# Reading the interface between a minibinder and NapF

How does a small protein grip a surface made largely of loops, where exposed backbone and polar side chains mingle with aromatic rings and prolines? It must cover the greasy parts while replacing the hydrogen bonds that water gives the rest. This site, on the ferredoxin-type protein NapF from Gammaproteobacteria, poses that problem for a 91-residue minibinder. All structures and binding effects here are computed rather than measured, and may be mistaken.

Target: MTRAQLLRGGWGSSKKSIIRPPWSKNEVLFIDLCSRCGACIETCPENIIILGSGKFPVVDFQKGECNFCHQCAEVCQYHAFDVKQQPWHIKIDIKDNCLSKIGVVCQSCSDVCQQNVINFSLQMGGVPSIDLNTDVCTGCGACVEVCPKNSISMKV

Starting binder: GWRVVGSAPLKVAKKFPPGFQFTLERLSDGRRLRANSRAVEEDGRPYLRVMFFFPSRYYAADVPAPRSDFTESDIPEIARIVRDAVNELLQ

Modelled complex:
Amino acid sequence: MTRAQLLRGGWGSSKKSIIRPPWSKNEVLFIDLCSRCGACIETCPENIIILGSGKFPVVDFQKGECNFCHQCAEVCQYHAFDVKQQPWHIKIDIKDNCLSKIGVVCQSCSDVCQQNVINFSLQMGGVPSIDLNTDVCTGCGACVEVCPKNSISMKV
Amino acid sequence: GWRVVGSAPLKVAKKFPPGFQFTLERLSDGRRLRANSRAVEEDGRPYLRVMFFFPSRYYAADVPAPRSDFTESDIPEIARIVRDAVNELLQ
Repeated sequence: MTRAQLLRGGWGSSKKSIIRPPWSKNEVLFIDLCSRCGACIETCPENIIILGSGKFPVVDFQKGECNFCHQCAEVCQYHAFDVKQQPWHIKIDIKDNCLSKIGVVCQSCSDVCQQNVINFSLQMGGVPSIDLNTDVCTGCGACVEVCPKNSISMKV
Repeated sequence: GWRVVGSAPLKVAKKFPPGFQFTLERLSDGRRLRANSRAVEEDGRPYLRVMFFFPSRYYAADVPAPRSDFTESDIPEIARIVRDAVNELLQ
């Protein structure tokens, strides 16, 4: 097993993207700089930053949403974050087991989305269509926890 | 311009001063954004950190503030500072 295989183990075999805390430097730099001290995990007021592979921090939106408070970047003493850049480039993804895609009335994700990313419209035949305006998605993840079928993830 | 139309608490870690979130509405078309604010200090000088997305682009500024110990009773003053920052950043 090569070092590259260990560093990319989640990238080539996982359905989910590994999501670093907001404002993390690019993956190569982040892995190089992060001491794995856990300060960002402990400071997150939404408790969404957890230990991932290699004891590096990752975001788990099943635990909640990012409120963009900046505190994870502020407590880092190893300069693994760049607060002058966009926090991330993650966007909503909705899987095919979504209740609305199989004809069951559900709009929980749309109800919590403050950016109006998720829109439902009826079509002929009664099966709703889902229109995603990903251009306005902040990647906050508020929609993930509210989905009763866990059909929503955030992708890099 | 933009005006403040609502406010809510912003969750922050206990050792940090309380934060506040504001909903702003653009007068010209009614579009909305949400801006976060919290007090920060740099070298003993107080600032109000204002952060928001519009539409998906991130904006942030540290605006000089008269103090760092804002509370809920200060929401009207904080709202004015946030409004001015949003209008400045989006011009």

Mutations are always in the binder. Each mutant is made from and compared with the reference, the best design so far.

## 1. Val12Glu + Asn36Ile + Phe53Leu

Q: What do a new acid and two aliphatic side chains do?

A: They give a poorer predicted binder. Loop residue 12 leaves target Gln71, Ile36 cannot hydrogen-bond to the target's Asn67 backbone, and Leu53 no longer reaches target Thr138. The binder also shifts, so the cause is hard to single out.

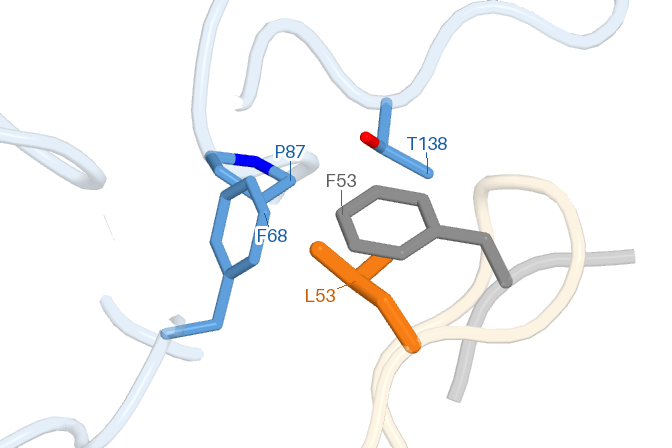
Phe53Leu beside target Phe68, Pro87 and Thr138, with the old side chain gray, the new one orange and target residues blue. Each close-up shows one of several predicted models, with close polar atoms joined by dashes; the text follows the consensus of the predictions, so the two can differ.

## 2. Leu10Phe + Arg34Met + Tyr58Phe

Q: What if three positions become more hydrophobic?

A: Predicted binding is about unchanged. Phe10 adds target Cys69 and Phe58 stays against target Trp23 and Pro87, but Met34 gives up the hydrogen bond to target Gln114. Gains and losses may cancel.

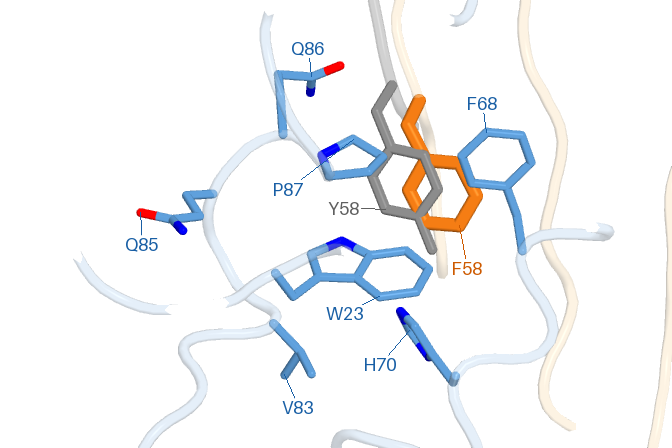
Tyr58Phe with target Trp23, His70, Gln86 and Pro87.

## 3. Val12Ile + Arg34Lys + Phe53Val

Q: How do two conservative swaps and a smaller residue 53 fare?

A: The predicted loss is large. No reliable bound arrangement emerges, so contacts cannot explain it.

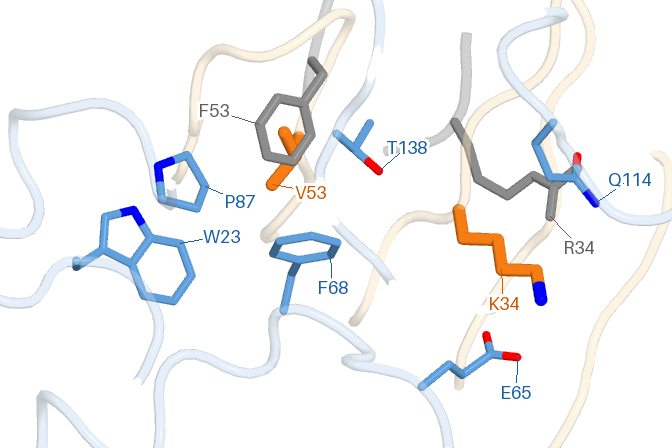
Phe53Val and Arg34Lys with target Phe68, Pro87, Gln114 and Thr138.

## 4. Tyr58Ile

Q: Can a branched side chain replace this ring on strand 5?

A: The swap is predicted to diminish binding. Ile58 meets the same target residues, Trp23, Gln86 and Pro87, and keeps the backbone hydrogen bond to Gln86. A flat ring probably covers this patch better.

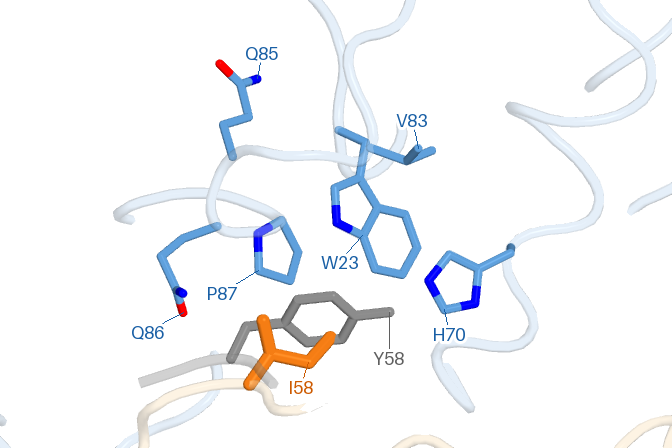
Tyr58Ile with target Trp23, Gln86 and Pro87.

## 5. Phe53Ile

Q: What about isoleucine for the ring on strand 4?

A: This is a much poorer predicted binder. Ile53 still touches target Phe68, Pro87 and Thr138, but binder Leu10 leaves target Asn67 and binder Arg38 loses its bond to the target's Cys69 backbone. Despite a new salt bridge from binder Arg34 to target Glu65, branching near the backbone seems to unsettle the fit.

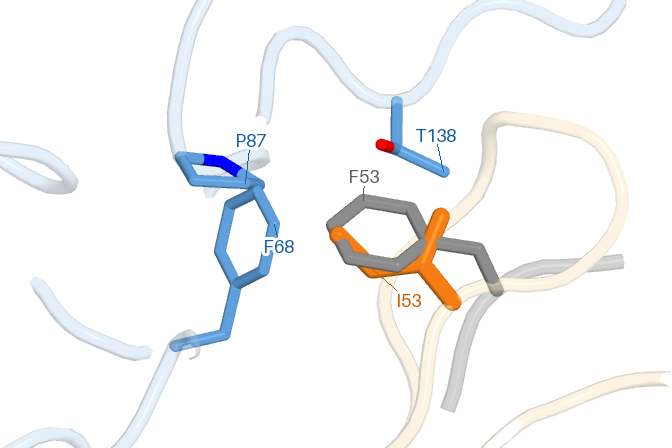
Phe53Ile with target Phe68, Pro87 and Thr138.

## 6. Arg57Tyr

Q: What does a ring do at a loop position that only grazes the target?

A: It brings a predicted loss. Tyr57 settles against target Gln86 while binder Tyr58 loses its packing there, suggesting that the neighbors compete.

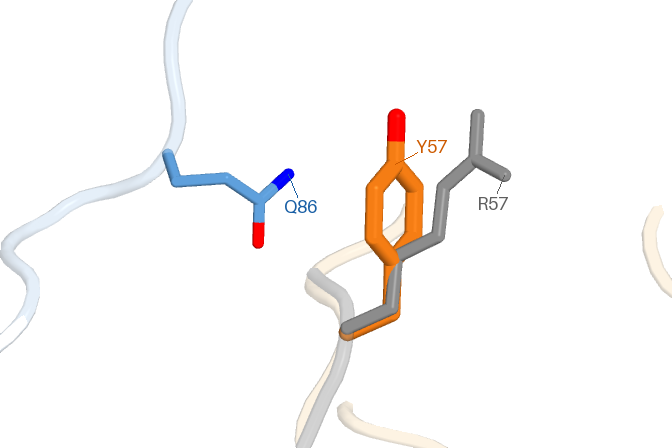
Arg57Tyr beside target Gln86.

## 7. Phe53Lys + Arg57Leu + Tyr58Trp

Q: How does an amine at 53 combine with leucine at 57 and a larger ring at 58?

A: Predicted binding holds roughly level. Lys53 hydrogen-bonds to the target backbone at Asp135 and Cys137, and Trp58 takes over target Phe68 and Thr138, perhaps standing in for the missing ring. Leu57 makes no lasting contact, and binder Pro55 and Ser56 lose hydrogen bonds.

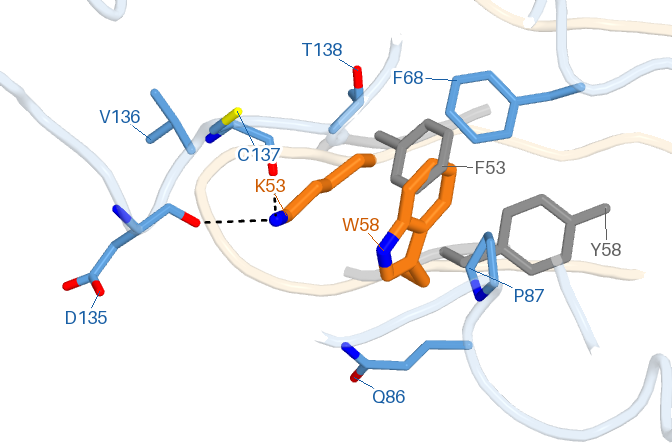
Tyr58Trp and Phe53Lys with target Phe68, Pro87, Asp135, Cys137 and Thr138.

## 8. Phe16Asp

Q: What happens when a loop ring becomes a small acid?

A: It is predicted to boost binding, and this mutant becomes the reference. Where phenylalanine leaned on target Gln71, aspartate hydrogen-bonds to it, a plausible match for an amide. Binder Arg38 also gains Gln71, though binder Lys11 lets go of target Pro45.

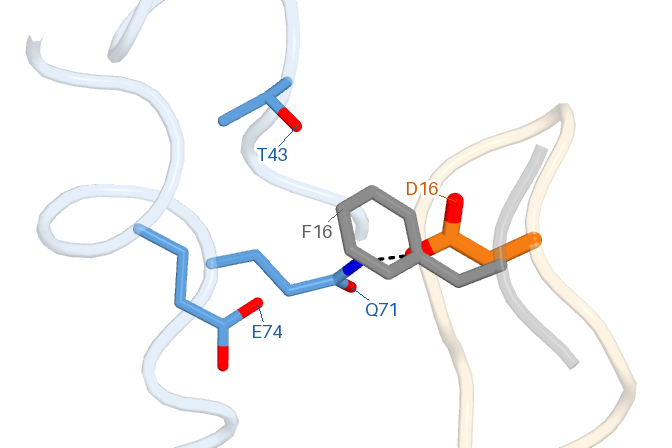
Phe16Asp with target Thr43, Gln71 and Glu74.

## 9. Ile81Arg

Q: Does a charge on the binder's helix matter?

A: There is little predicted change, so Ile81 stays. Neither side chain makes steady contact with the target.

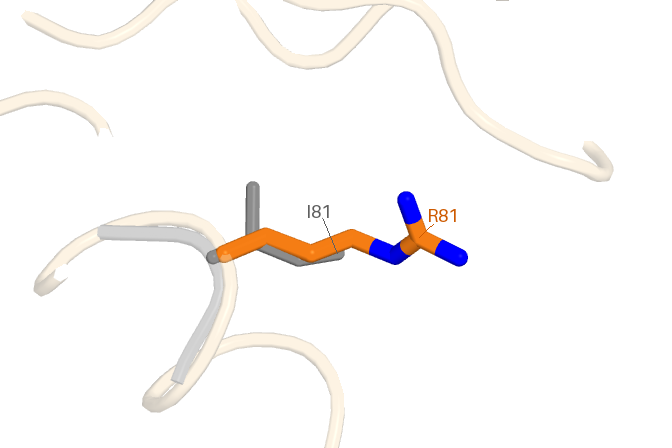
Ile81Arg, with no target residue near enough to draw.

## 10. Ala8Ser + Asp16Phe + Ala60Val

Q: What if the ring returns to 16 alongside two small changes on the strands?

A: This is a better predicted binder and the new reference. Phe16 now spans target Gln71, Glu74 and Val75. Val60 reaches target Lys84, whereas alanine only brushed His70, and Ser8 stays clear of the target. Binder Lys11 regains target Pro45, while binder Arg49 loses its salt bridge to target Glu74. Since aspartate outdid phenylalanine earlier, the best choice at 16 may depend on the other mutations.

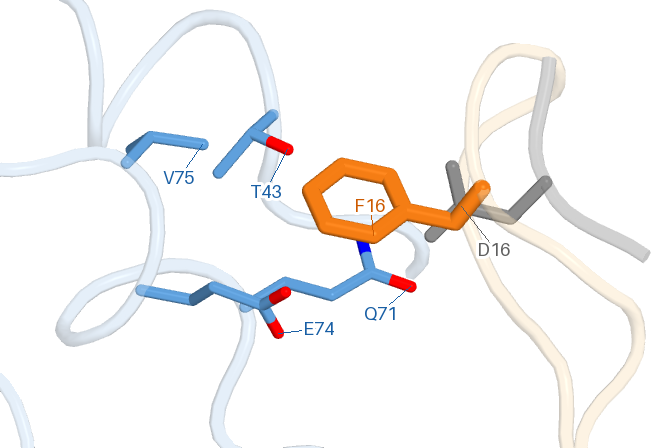
Asp16Phe with target Gln71, Glu74 and Val75.

## 11. Arg49Tyr

Q: Binder Arg49 lies near the like charge of target Lys84, so what does a neutral ring do there?

A: It is predicted to diminish binding sharply, although the charge pairing disappears and contact with target His70 remains. The contacts do not explain this; a rigid ring may fit badly.

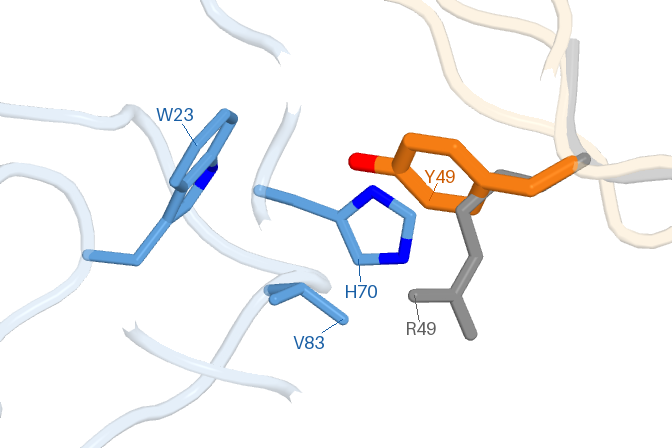
Arg49Tyr with target Trp23, His70 and Val83.

## 12. Lys11Ile

Q: Can this loop position use a short hydrophobic residue?

A: The result is a predicted loss. The backbone hydrogen bond to target Asn67 survives, but lysine also lay along target Pro45 and bonded to its backbone. Isoleucine does neither, presumably lacking the reach and the amine.

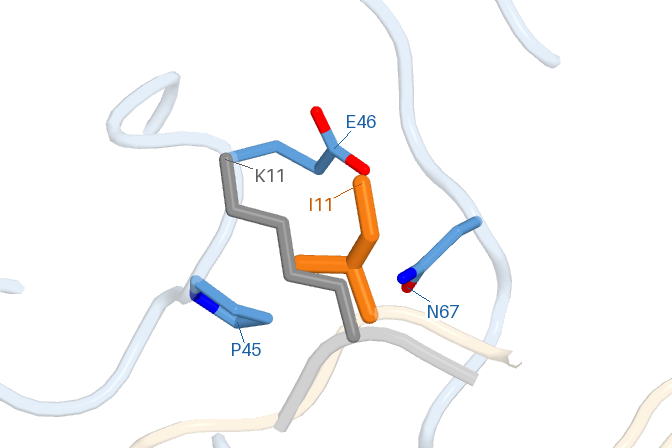
Lys11Ile with target Pro45, Glu46 and Asn67.

## 13. Asn36Met

Q: What if the amide on strand 3 becomes a flexible, nonpolar chain?

A: The mutant is a poorer predicted binder. Asn36 hydrogen-bonds to the target backbone at Asn67 and Phe68, which methionine merely skims. That backbone probably needs a polar partner.

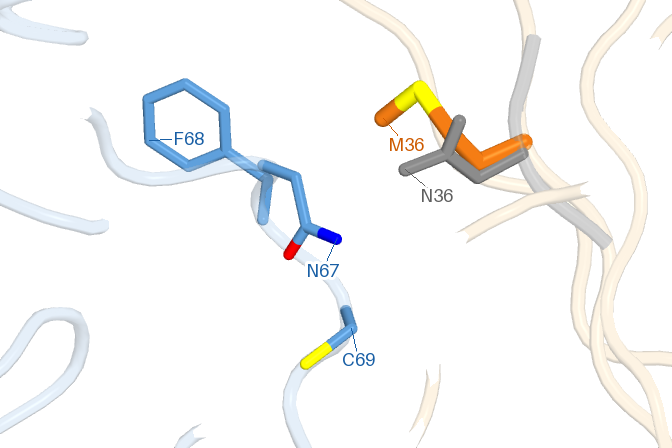
Asn36Met with target Asn67, Phe68 and Cys69.

## 14. Lys11Leu + Arg34Glu + Arg49Ala

Q: What follows from replacing three positive side chains?

A: A large predicted loss follows, with no dependable model of the complex. The originals engaged target Pro45, Gln114 and His70, respectively, but their shares of the loss cannot be separated.

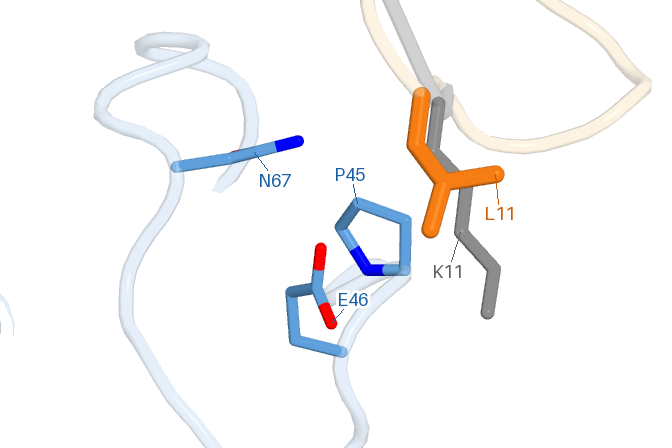
Lys11Leu with target Pro45, Glu46 and Asn67.

## 15. Phe16Leu + Arg49Lys + Pro55Ile

Q: How do two aliphatic loop residues and a different positive side chain perform?

A: Together they are predicted to diminish binding. Lys49 keeps target His70 and forms a salt bridge with target Glu74, and Ile55 preserves the backbone bond to target Gln115. Leu16, however, only grazes target Gln71, and binder residues 10 to 12 lose contacts, so a loosened loop may outweigh the bridge.

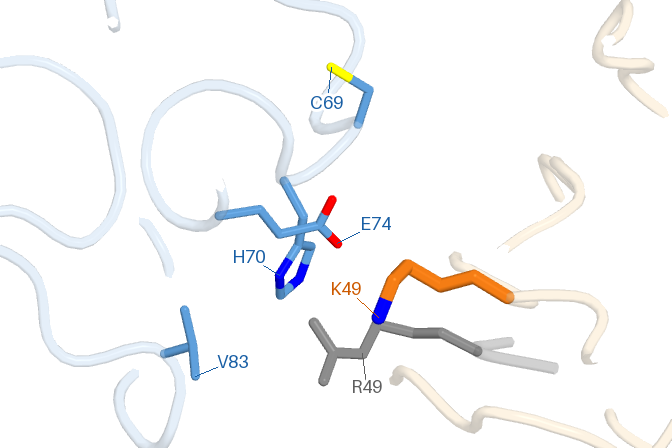
Arg49Lys with target His70 and Glu74.

## 16. Val12Ile + Arg34Glu + Met51Ile

Q: What do two isoleucines and a charge reversal do?

A: They make a far poorer predicted binder. Ile12 still meets target Gln71, but Glu34 abandons target Gln114, and Ile51 trades target His70 for Trp23. Binder Tyr58 also loses its hydrogen bond to His70. No single mutation can be blamed.

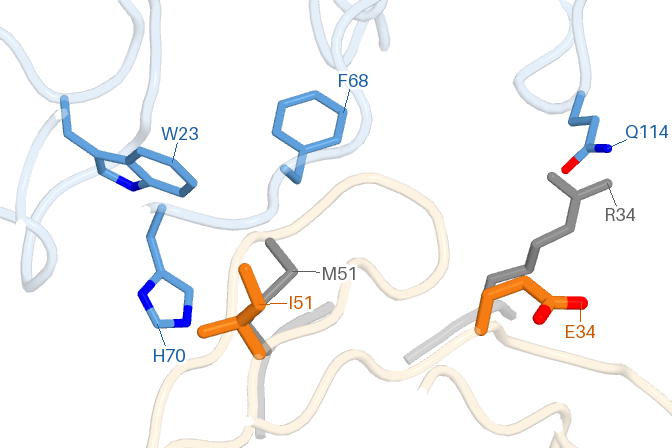
Met51Ile and Arg34Glu with target Trp23, Phe68, His70 and Gln114.

## 17. Phe53Ile + Tyr58Phe + Asp62Ala

Q: What if isoleucine at 53 accompanies the removal of a hydroxyl and an acid?

A: The predicted loss is large. Phe58 loses tyrosine's hydrogen bonds to target Trp23, His70 and Val83, and Ala62 drops the salt bridge to target Lys84. Ile53 keeps its neighbors, but was very costly alone in mutant 5 and may account for much of this.

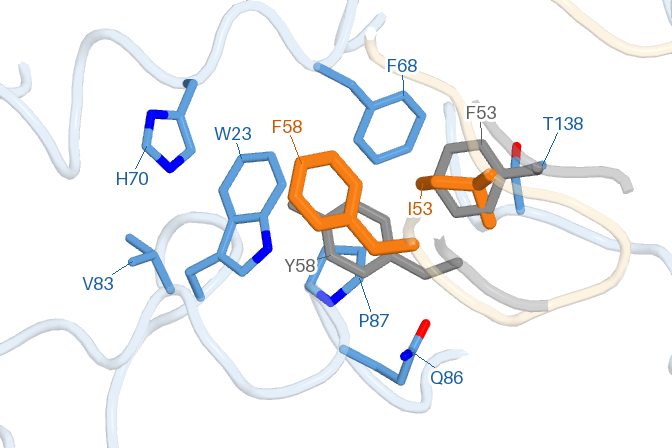
Tyr58Phe and Phe53Ile with target Trp23, Phe68, His70, Pro87 and Thr138.

## The resulting design

Mutant 10 is the best overall, a far better predicted binder than the start, with a confidently modelled interface. Because position 16 returns to phenylalanine, its net change is just Ala8Ser + Ala60Val. Only Val60 touches the target, but neither mutation is tested alone.

Final binder: GWRVVGSSPLKVAKKFPPGFQFTLERLSDGRRLRANSRAVEEDGRPYLRVMFFFPSRYYVADVPAPRSDFTESDIPEIARIVRDAVNELLQ

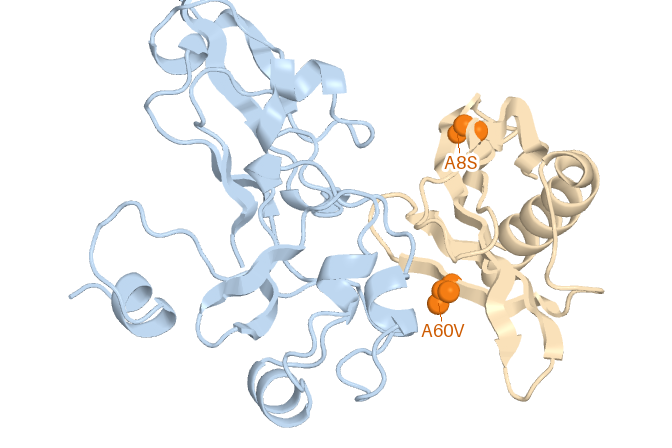
The final complex, with the target pale blue, the binder pale orange and side chains that differ from the start as orange spheres.

## What this target wants from a binder

The predictions favor aromatic cover for the target's Trp23, Phe68 and Pro87, supplied by binder Phe53 and Tyr58. Lysine at 53 is tolerated in a combination that includes Trp58, while isoleucine is disfavored at either position.

They also favor polar partners for exposed target backbone: binder Lys11 for Pro45 and Asn36 for Asn67 and Phe68. Binder Arg49 is preferred over tyrosine beside target His70. At binder position 16, either aspartate or phenylalanine can serve target Gln71, depending on context.

The best model further pairs binder Arg34 with target Gln114, Arg38 with Cys69 and Glu74, Met51 with Phe68 and His70, and Val60 and Asp62 with Lys84, though none of these is probed alone. The predictions argue against nonpolar replacements at binder positions 11 and 36, against a ring at 57 beside Tyr58, and against assuming that a side chain fits equally well because it touches the same residues.